# A Nanobody on the Active-Site Face of a Glutaredoxin-Like Protein

The surface covered by this binder is a shallow, mostly nonpolar patch, bordered by acidic residues on one side and by exposed backbone on the other. It belongs to a glutaredoxin domain-containing protein from Bacteria candidate phyla. Glutaredoxins are small redox proteins whose active site carries a cysteine motif, and here that motif lies at the edge of the patch. The binder is a nanobody, a single antibody domain that reaches its target mainly through three loops, CDR1, CDR2 and CDR3. All structures and outcomes below were computed by a structure prediction model; none was measured in an assay.

Target sequence: MIITIYSTRSCPYCTMLKRWLDEKSVEYTNYNVDENPIAAQNMVRLSGQMGVPFSTVEYGDKQVEMILGFDRPKFEAVFKAAQSK

Starting nanobody sequence: QVQLVESGGGLVQTGGSLRLSCAASGRLGSNHAMGWFRQAPGKEREFVSSIFSSSGYTFYANSVKGRFTISRDNAKNTVYLQMNSLKAEDTAVYYCAAQDLDSGGGYLGRENYYWGQGTQVTVSS

Modelled complex:
Amino acid sequence: MIITIYSTRSCPYCTMLKRWLDEKSVEYTNYNVDENPIAAQNMVRLSGQMGVPFSTVEYGDKQVEMILGFDRPKFEAVFKAAQSK
Amino acid sequence: QVQLVESGGGLVQTGGSLRLSCAASGRLGSNHAMGWFRQAPGKEREFVSSIFSSSGYTFYANSVKGRFTISRDNAKNTVYLQMNSLKAEDTAVYYCAAQDLDSGGGYLGRENYYWGQGTQVTVSS
Repeated sequence: MIITIYSTRSCPYCTMLKRWLDEKSVEYTNYNVDENPIAAQNMVRLSGQMGVPFSTVEYGDKQVEMILGFDRPKFEAVFKAAQSK
Repeated sequence: QVQLVESGGGLVQTGGSLRLSCAASGRLGSNHAMGWFRQAPGKEREFVSSIFSSSGYTFYANSVKGRFTISRDNAKNTVYLQMNSLKAEDTAVYYCAAQDLDSGGGYLGRENYYWGQGTQVTVSS
């Protein structure tokens, strides 16, 4: 399971999301889109949005889930789906 | 409260150019994204271009990259979209949008978005 988080340094929802994942011992890669224009372009292309946080969760045979905001219920549903493969 | 007002839409022939403007009034915060979305009849609203106020980084949808250029006048709180080499596929209502990046999109990713009322762009062959 590969998790990528697109965030900014000052965004409180981004901080809360990353803290929540850390508490669950879930690994992720974080990009600060205000410091990384390639990551910001990817975020916009994938999400169709210009805002943060935005996350991708890759699992199984090229399953990619996209999560806008700090949507805990959606993260939990996606983690359950990834486990049940 | 932030208000966004678009202008500069109109009718233009294929290969032509238009320049859109979006003026923001009110308090948007020092670290925000401003940009453009568009919606053609019967389609979902799609991202076109954005610019970050703090870094100045610009972003483009693949369909407009190389043809459209976004820019910002910080003194006027105004962003511009220069649209060159226009195609029929560019016909849409163009909406200015803004998000305060220091607040973020919240739990559902939609909080703190502001929208303009839209300006029509029509490209005829």

Residues are numbered sequentially along each chain, not by an antibody numbering scheme.

At the center of the target's patch was M50, in a loop running from G48 to P53. In the starting design, the binder's A33, S50 and Y113 all rested against M50, as did F37 of the framework. Y113 also hydrogen-bonded through its side chain to Q49 and to the backbone of M50 and G51. On one flank, the binder's CDR2 residues F52, Y57 and F59 covered V33, P37, A40 and Q41 of the target. On the other, its long CDR3 ran past T8, S10 and Y13 toward F70 and D71, held partly by backbone hydrogen bonds. Each mutant below was built on the working design, meaning the best one so far, and compared with it.

## S55G, D102S and G106R

The first mutant changed S55 in CDR2 and D102 and G106 in CDR3. For this binder, the three edits together were predicted to hinder binding, and the working design stayed as it was. Before the change, S55 made slight contact with the target's D34, D102 lay against S10, and the backbone of G106 hydrogen-bonded with that of F70. The mutant's placement was too uncertain for its new contacts to be read. One possible reason is that arginine's bulk did not fit where glycine had run close to the target, but the edits were not separated.

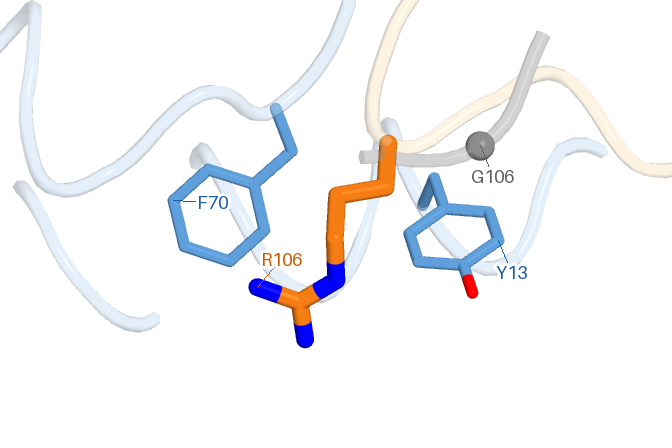
Close-up of G106R, with the old side chain in gray, the new one in orange and the target's Y13 and F70 in blue. The close-ups each come from a single predicted structure, whose polar contacts are dashed; the discussion ignores those that don't recur across predictions.

## N31D

This mutant carried a single edit in CDR1, exchanging a neutral amide for an acid of similar size. Predicted binding after N31D was weaker, and N31 was kept. In the working design N31 only grazed the target's D34. The model gave no reliable position for the mutant, so the fate of that contact is unknown. Placing a negative charge near acidic D34 may have been unfavorable, though so slight a contact leaves the reason open.

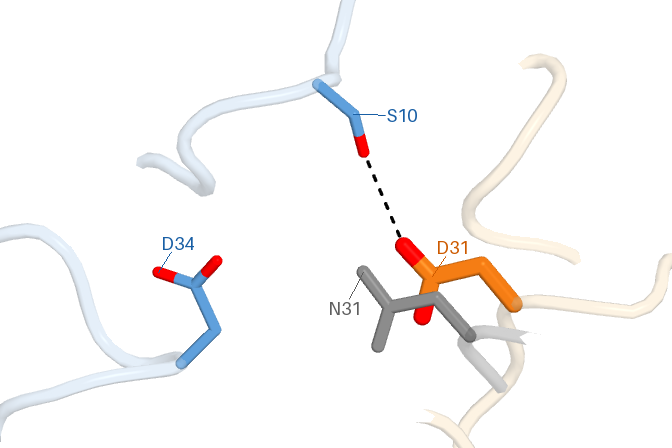
Close-up of N31D, with the target's S10 and D34.

## F52K, Y57N and Y113F

Here two aromatic residues of CDR2 became polar, and Y113 in CDR3 lost only its hydroxyl group. In the prediction, the combination seemed to diminish affinity severely, and none of it was carried forward. F52 had covered the target's V33 and A40, Y57 had covered P37, and Y113 had combined contact with M50 and hydrogen bonds to the Q49–G51 stretch. No dependable arrangement emerged for the mutant. Polar side chains are likely to be poor substitutes for aromatic ones against V33, A40 and P37, but the share of each edit cannot be told from this mutant.

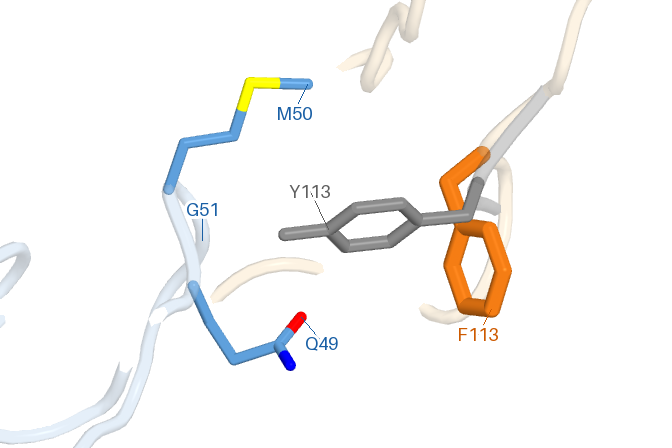
Close-up of Y113F, with the mutant laid onto the earlier design's pose and the target's Q49, M50 and G51 shown.

## A33E, S103Y and Y107V

This mutant put an acid at A33 in CDR1, a large aromatic at S103 in CDR3, and a smaller aliphatic residue at Y107, also in CDR3. According to the prediction, the three edits made the binder far worse at holding the target, and they were dropped. A33 had touched M50, and S103 had lightly met C11, P12 and Y13. Y107 had lain against Y13 and F70, while its backbone hydrogen-bonded with that of D71. The new contacts could not be resolved. A likely contributor is the burial of glutamate's charge against nonpolar M50, although the other two edits may have mattered as much.

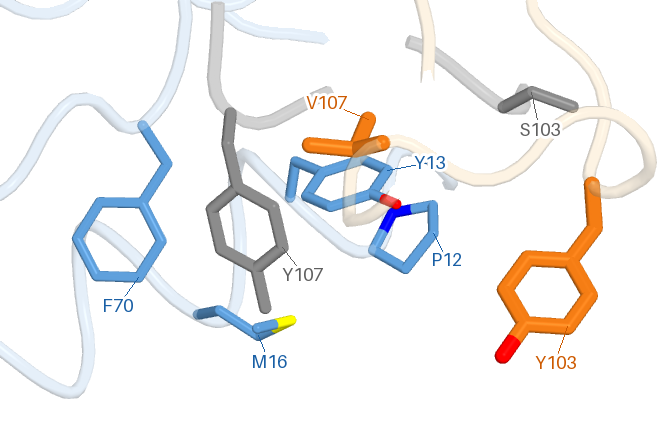
Close-up of Y107V and S103Y, with the mutant laid onto the earlier design's pose and the target's P12, Y13, M16 and F70 shown.

## F52V, L101F and G104L

F52 in CDR2 was trimmed to valine, while L101 and G104 in CDR3 were enlarged. For this binder, the combined edits were predicted to hinder binding, and the working design was unchanged. F52 had covered V33 and A40, the backbone of L101 had hydrogen-bonded to T8, and G104 had come lightly against C11 and V52. The mutant could not be placed with confidence. Valine offers less surface than phenylalanine to V33 and A40, which may explain part of the loss; the CDR3 edits could account for the rest.

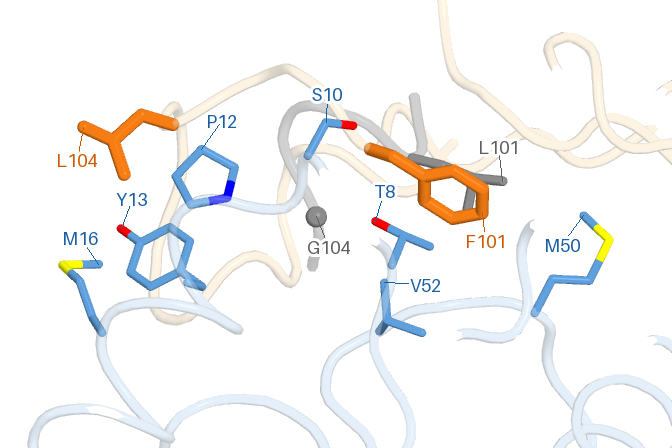
Close-up of L101F and G104L, with the target's T8, S10, P12, Y13, M16, M50 and V52.

## G104R

This mutant tested G104 alone, replacing the smallest residue with a long, charged one. Predicted binding after G104R was weaker, and the glycine was retained. G104 sat in CDR3 with only light contact to the target's C11 and V52. How the arginine would sit remained unclear in the model. The simplest inference is one of size: a glycine so near the target leaves little room for a large side chain.

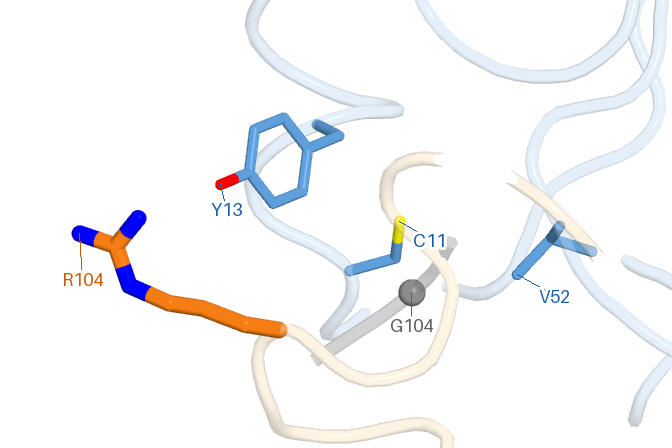
Close-up of G104R, with the mutant laid onto the earlier design's pose and the target's C11, Y13 and V52 shown.

## A33V and A98L

Two alanines facing M50 were enlarged, A33 in CDR1 and A98 in CDR3. The pair seemed, in the prediction, to diminish affinity, so both alanines were kept. A33 had rested on M50, and A98 had touched it only in passing. The model was unsure where the mutant would sit. Both new side chains were nonpolar, so polarity is not the obvious problem; added bulk around M50 may be, but the two positions were not tested apart.

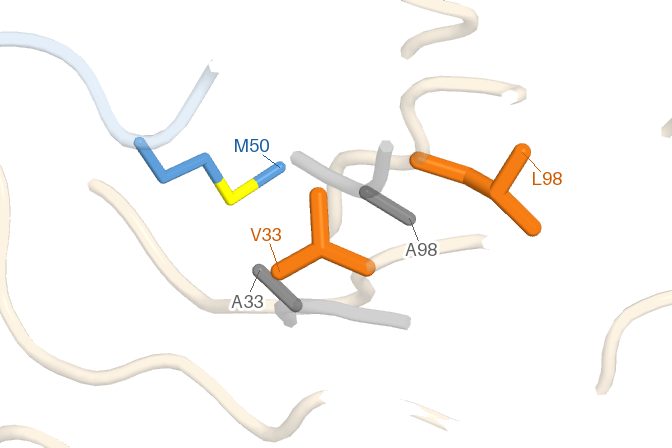
Close-up of A33V and A98L, with the target's M50.

## S50N, Y57F and G106P

Two edits fell in CDR2: S50 gained a larger polar side chain, and Y57 lost its hydroxyl. The third put proline at G106 in CDR3. According to the prediction, this mutant was worse at holding the target, and the edits were not adopted. S50 had touched M50, Y57 had covered P37, and the backbone of G106 had hydrogen-bonded with that of F70. Nothing firm could be read about the replacements. Rigid proline may have disturbed the backbone bond, but either CDR2 edit could also have contributed.

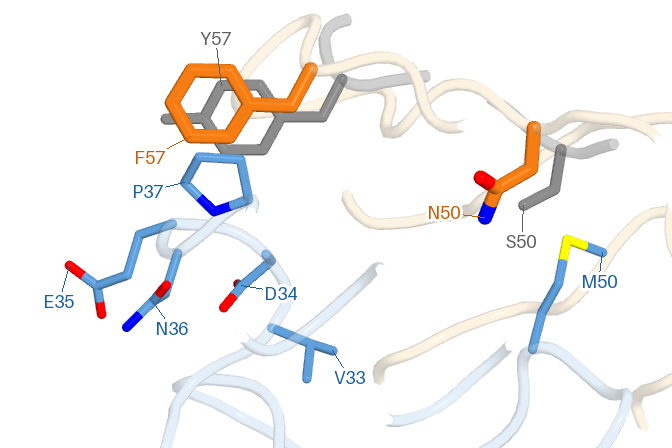
Close-up of Y57F and S50N, with the target's V33, D34, E35, N36, P37 and M50.

## L101G

A single edit removed the whole side chain of L101, in the middle of CDR3. For this binder, L101G was predicted to hinder binding, and leucine stayed. The main contact recorded for L101 was a hydrogen bond from its backbone to T8, which glycine could in principle still make. The mutant's position was too doubtful to show whether it did. The loss may therefore reflect the missing nonpolar side chain or the extra flexibility that glycine gives a loop.

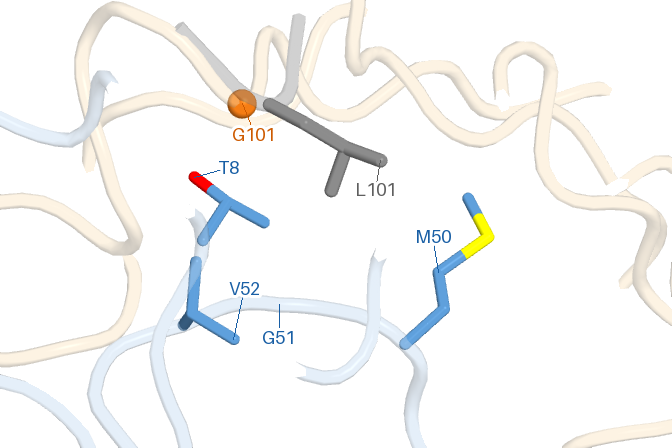
Close-up of L101G, with the target's T8, M50, G51 and V52.

## A97Y and Q99W

Two large aromatic residues entered CDR3, at A97 and Q99. Predicted binding after the pair of edits was weaker, and neither was carried forward. A97 had lightly met M50. Q99 had lain on G51, and its side chain had hydrogen-bonded to the backbone of V52. The mutant gave no trustworthy set of new contacts. Tryptophan could not be expected to replace glutamine's amide in that bond, and both edits added much bulk; which of these mattered is unresolved.

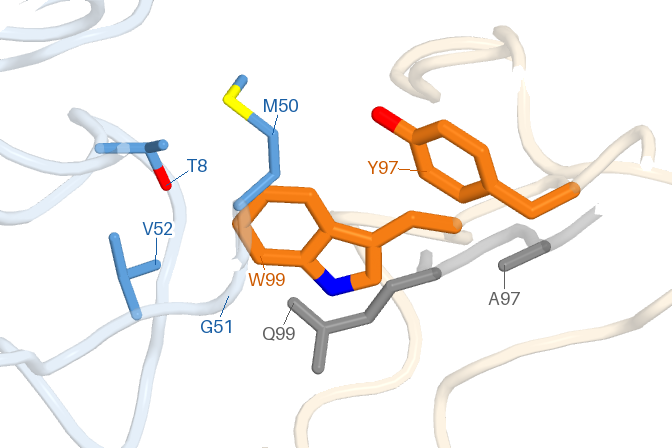
Close-up of Q99W and A97Y, with the target's T8, M50, G51 and V52.

## Y113F

This mutant removed one hydroxyl group, at Y113 near the end of CDR3, and altered nothing else. Y113F seemed, in the prediction, to diminish affinity, and tyrosine was kept. The side chain of Y113 had hydrogen-bonded to Q49 and to the backbone of M50 and G51, while its ring lay against M50. The mutant's pose was not reliable, but phenylalanine keeps the ring and cannot make the hydroxyl's hydrogen bonds. Their loss is the most direct inference.

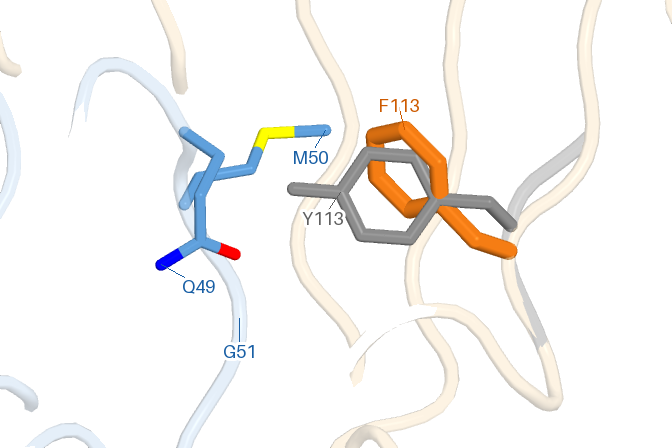
Close-up of Y113F, with the target's Q49, M50 and G51.

## N31S and S103D

N31 in CDR1 was shortened to serine, and S103 in CDR3 became an acid. According to the prediction, the two edits made the binder worse at holding the target, and the working design was left alone. N31 had only brushed D34, and S103 had made similarly light contact with C11, P12 and Y13. With the mutant's placement unsettled and the old contacts so slight, the contacts do not explain the result.

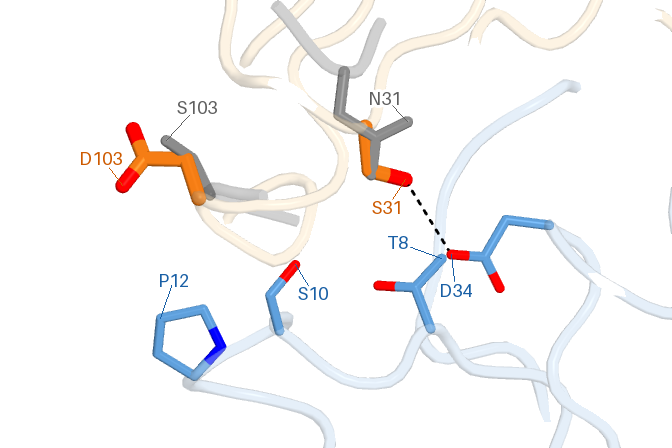
Close-up of S103D and N31S, with the target's T8, S10, P12 and D34.

## R110Y

The edit fell in the later part of CDR3, where a charged, flexible arginine gave way to an aromatic tyrosine. For this binder, R110Y was predicted to help binding, and it was carried forward into the working design. R110 had made no lasting contact with the target, whereas Y110 lay against Q49 and L68. Nearby, framework residue F37 shifted from M50 to Q49, and F52 lost its contact with A40. Because this edit was made alone, the gain can be assigned to it; the likely reason is that an aromatic ring suits nonpolar L68 better than a charged side chain does.

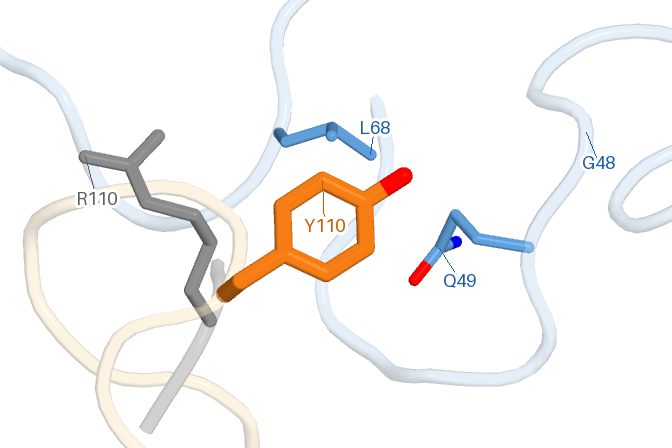
Close-up of R110Y, with the target's G48, Q49 and L68.

## G106P, Y107N and G109D

Three neighboring CDR3 positions changed together in this mutant, which retained Y110. Predicted binding was much weaker, and the edits were discarded. In the working design, the backbone of G106 bonded with that of F70, Y107 covered Y13, M16 and F70, and G109 lightly met L68 and G69. In the mutant, P106 touched Y13 but N107 and D109 held nothing steadily. G105 took over a backbone bond with F70 and L108 reached G51 and V52, yet Y110 lost Q49 and Q99 lost its bond to V52. Small, polar asparagine probably could not replace tyrosine's broad contact, though the three edits cannot be ranked.

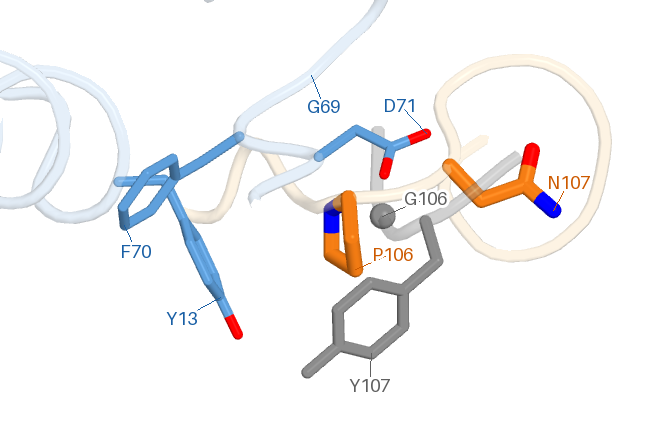
Close-up of G106P and Y107N, with the old binder laid onto the new pose and the target's Y13, G69, F70 and D71 shown.

## F59M, Q99F and L101I

This mutant exchanged one nonpolar residue for another at F59 in CDR2 and at L101 in CDR3, and replaced polar Q99 with an aromatic. Together the edits seemed, in the prediction, to enhance affinity, and all three joined R110Y in the working design. M59 kept A40 and V44 but gave up Q41. F99 lost the side-chain bond to V52's backbone, yet covered both G51 and V52. I101 touched T8, C11 and V52, where L101 had offered only a backbone bond to T8. Elsewhere, N31 gained a hydrogen bond to S10, and S55 and Y57 reached D34, while D102 lost S10, G105 lost its bond with V52, and Y107 lost Y13. Greater nonpolar contact around V52 may account for the gain, but no single edit can claim it.

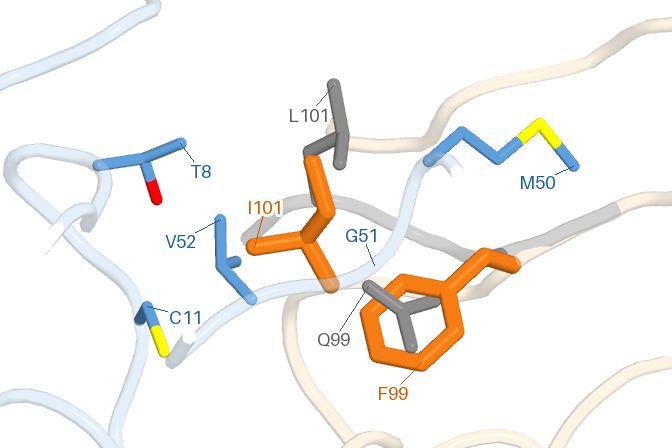
Close-up of L101I and Q99F, with the target's T8, C11, M50, G51 and V52.

## F52G and A97V

F52 in CDR2 lost its entire side chain, and A97 in CDR3 gained a slightly larger one. According to the prediction, the pair made the binder far worse at holding the target, and neither edit was kept. In the working design F52 covered V33, while A97 made only light contact with M50. No clear position was found for the mutant. Removing the aromatic surface over V33 is a plausible cause, but crowding at A97 cannot be excluded.

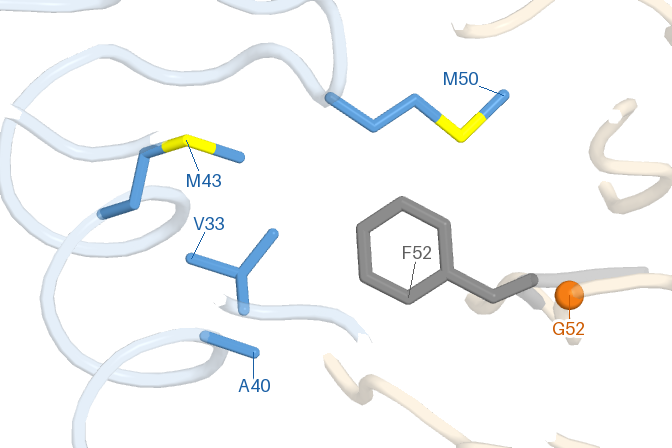
Close-up of F52G, with the target's V33, A40, M43 and M50.

## N31D and L108E

N31D returned here on a changed background, together with an acid at L108 in CDR3. For this binder, the two edits were predicted to help binding, and both entered the working design. N31 now hydrogen-bonded to S10 rather than merely grazing D34, and D31 bonded to both T8 and S10. L108 had no lasting contact before the edit, and E108 had none after it. The extra bond suggests that the acid suited the polar T8 and S10, but the separate effect of L108E is unknown.

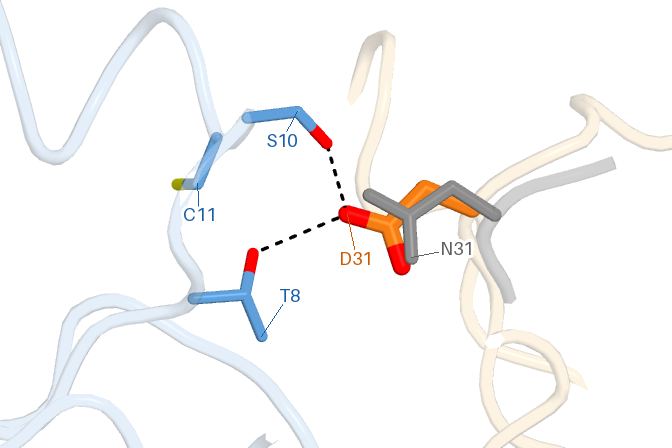
Close-up of N31D, with the target's T8, S10 and C11.

## Y57F and F99M

This mutant removed the hydroxyl of Y57 in CDR2 and replaced the aromatic F99 in CDR3 with methionine. Predicted binding was weaker, and both earlier residues stayed. F57 still covered D34, E35, N36 and P37, just as Y57 had. M99 kept only G51, whereas F99 had also met M50 and V52, and I101 lost its contact with T8. The reduced contact around position 99 is the more visible explanation, though a cost from the missing hydroxyl cannot be ruled out.

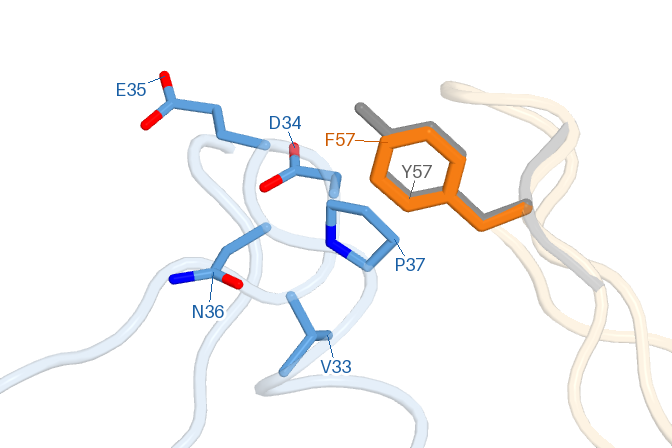
Close-up of Y57F, with the target's V33, D34, E35, N36 and P37.

## Y113P

The edit replaced the tyrosine near the end of CDR3 with a small, rigid proline. Y113P seemed, in the prediction, to diminish affinity greatly, and Y113 was retained. Its side chain had bonded to Q49 and to the backbone of M50 and G51, with the ring against M50. The mutant had no well-defined pose, but proline has neither the hydroxyl nor the aromatic ring, so both kinds of contact were probably lost.

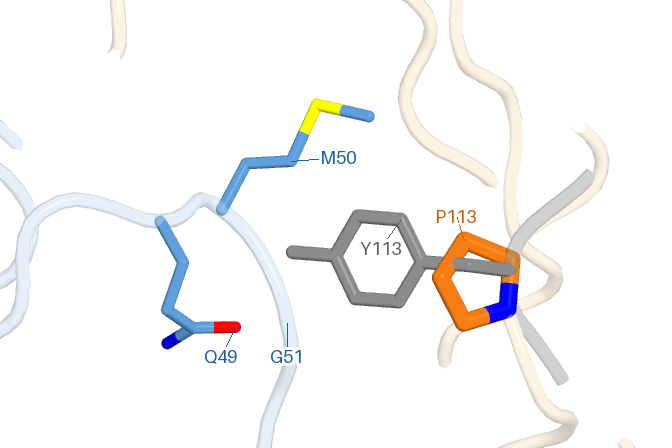
Close-up of Y113P, with the mutant laid onto the earlier design's pose and the target's Q49, M50 and G51 shown.

## The design that emerged

The best design overall was the mutant that added N31D and L108E to R110Y, F59M, Q99F and L101I. Its predicted binding was far stronger than that of the starting nanobody, and its interface was modelled with confidence.

Final nanobody sequence: QVQLVESGGGLVQTGGSLRLSCAASGRLGSDHAMGWFRQAPGKEREFVSSIFSSSGYTMYANSVKGRFTISRDNAKNTVYLQMNSLKAEDTAVYYCAAFDIDSGGGYEGYENYYWGQGTQVTVSS

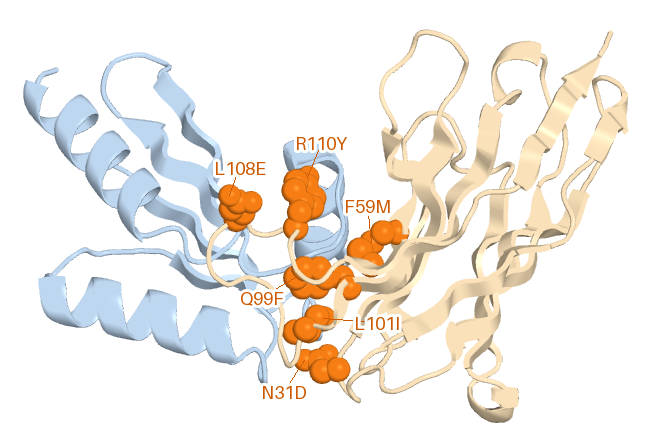
The whole final complex, with the target in pale blue, the binder in pale orange and the side chains that differ from the start as orange spheres.

## What this target wants from a binder

The predictions favor a binder centered on the target's Q49–V52 loop. Y113 is the clearest anchor: losing its hydroxyl alone weakened predicted binding, and losing the whole side chain did so severely. This position calls for an aromatic ring that can also hydrogen-bond. Position 110 favors an aromatic residue over arginine, with Q49 and L68 as its partners.

Around V52, the predictions favor nonpolar side chains at positions 99 and 101. Phenylalanine and isoleucine arrived there together, so their shares are unknown. Size alone is not the rule, since tryptophan at 99 and phenylalanine at 101 each appeared in weaker combinations. Glycine at 101 was unfavorable by itself.

On the CDR2 side, an aromatic at 52 appears to suit V33, and Y57 covers the stretch from D34 to P37. Every replacement tried at these two positions accompanied a loss, but always alongside other edits. Methionine at 59 is compatible with A40 and V44. Near T8 and S10, an acid at 31 looks useful only in the right setting: the same edit was unfavorable in the starting design.

The main things to avoid are bulk at G104, where arginine alone weakened predicted binding, and, more tentatively, larger or charged residues at A33, beside M50. Changes at G106 and Y107 also accompanied losses, but never alone. A sound approach to this surface is to keep the Y113 anchor, build nonpolar contact around it, and retest polar edits at the rim whenever the loops have shifted.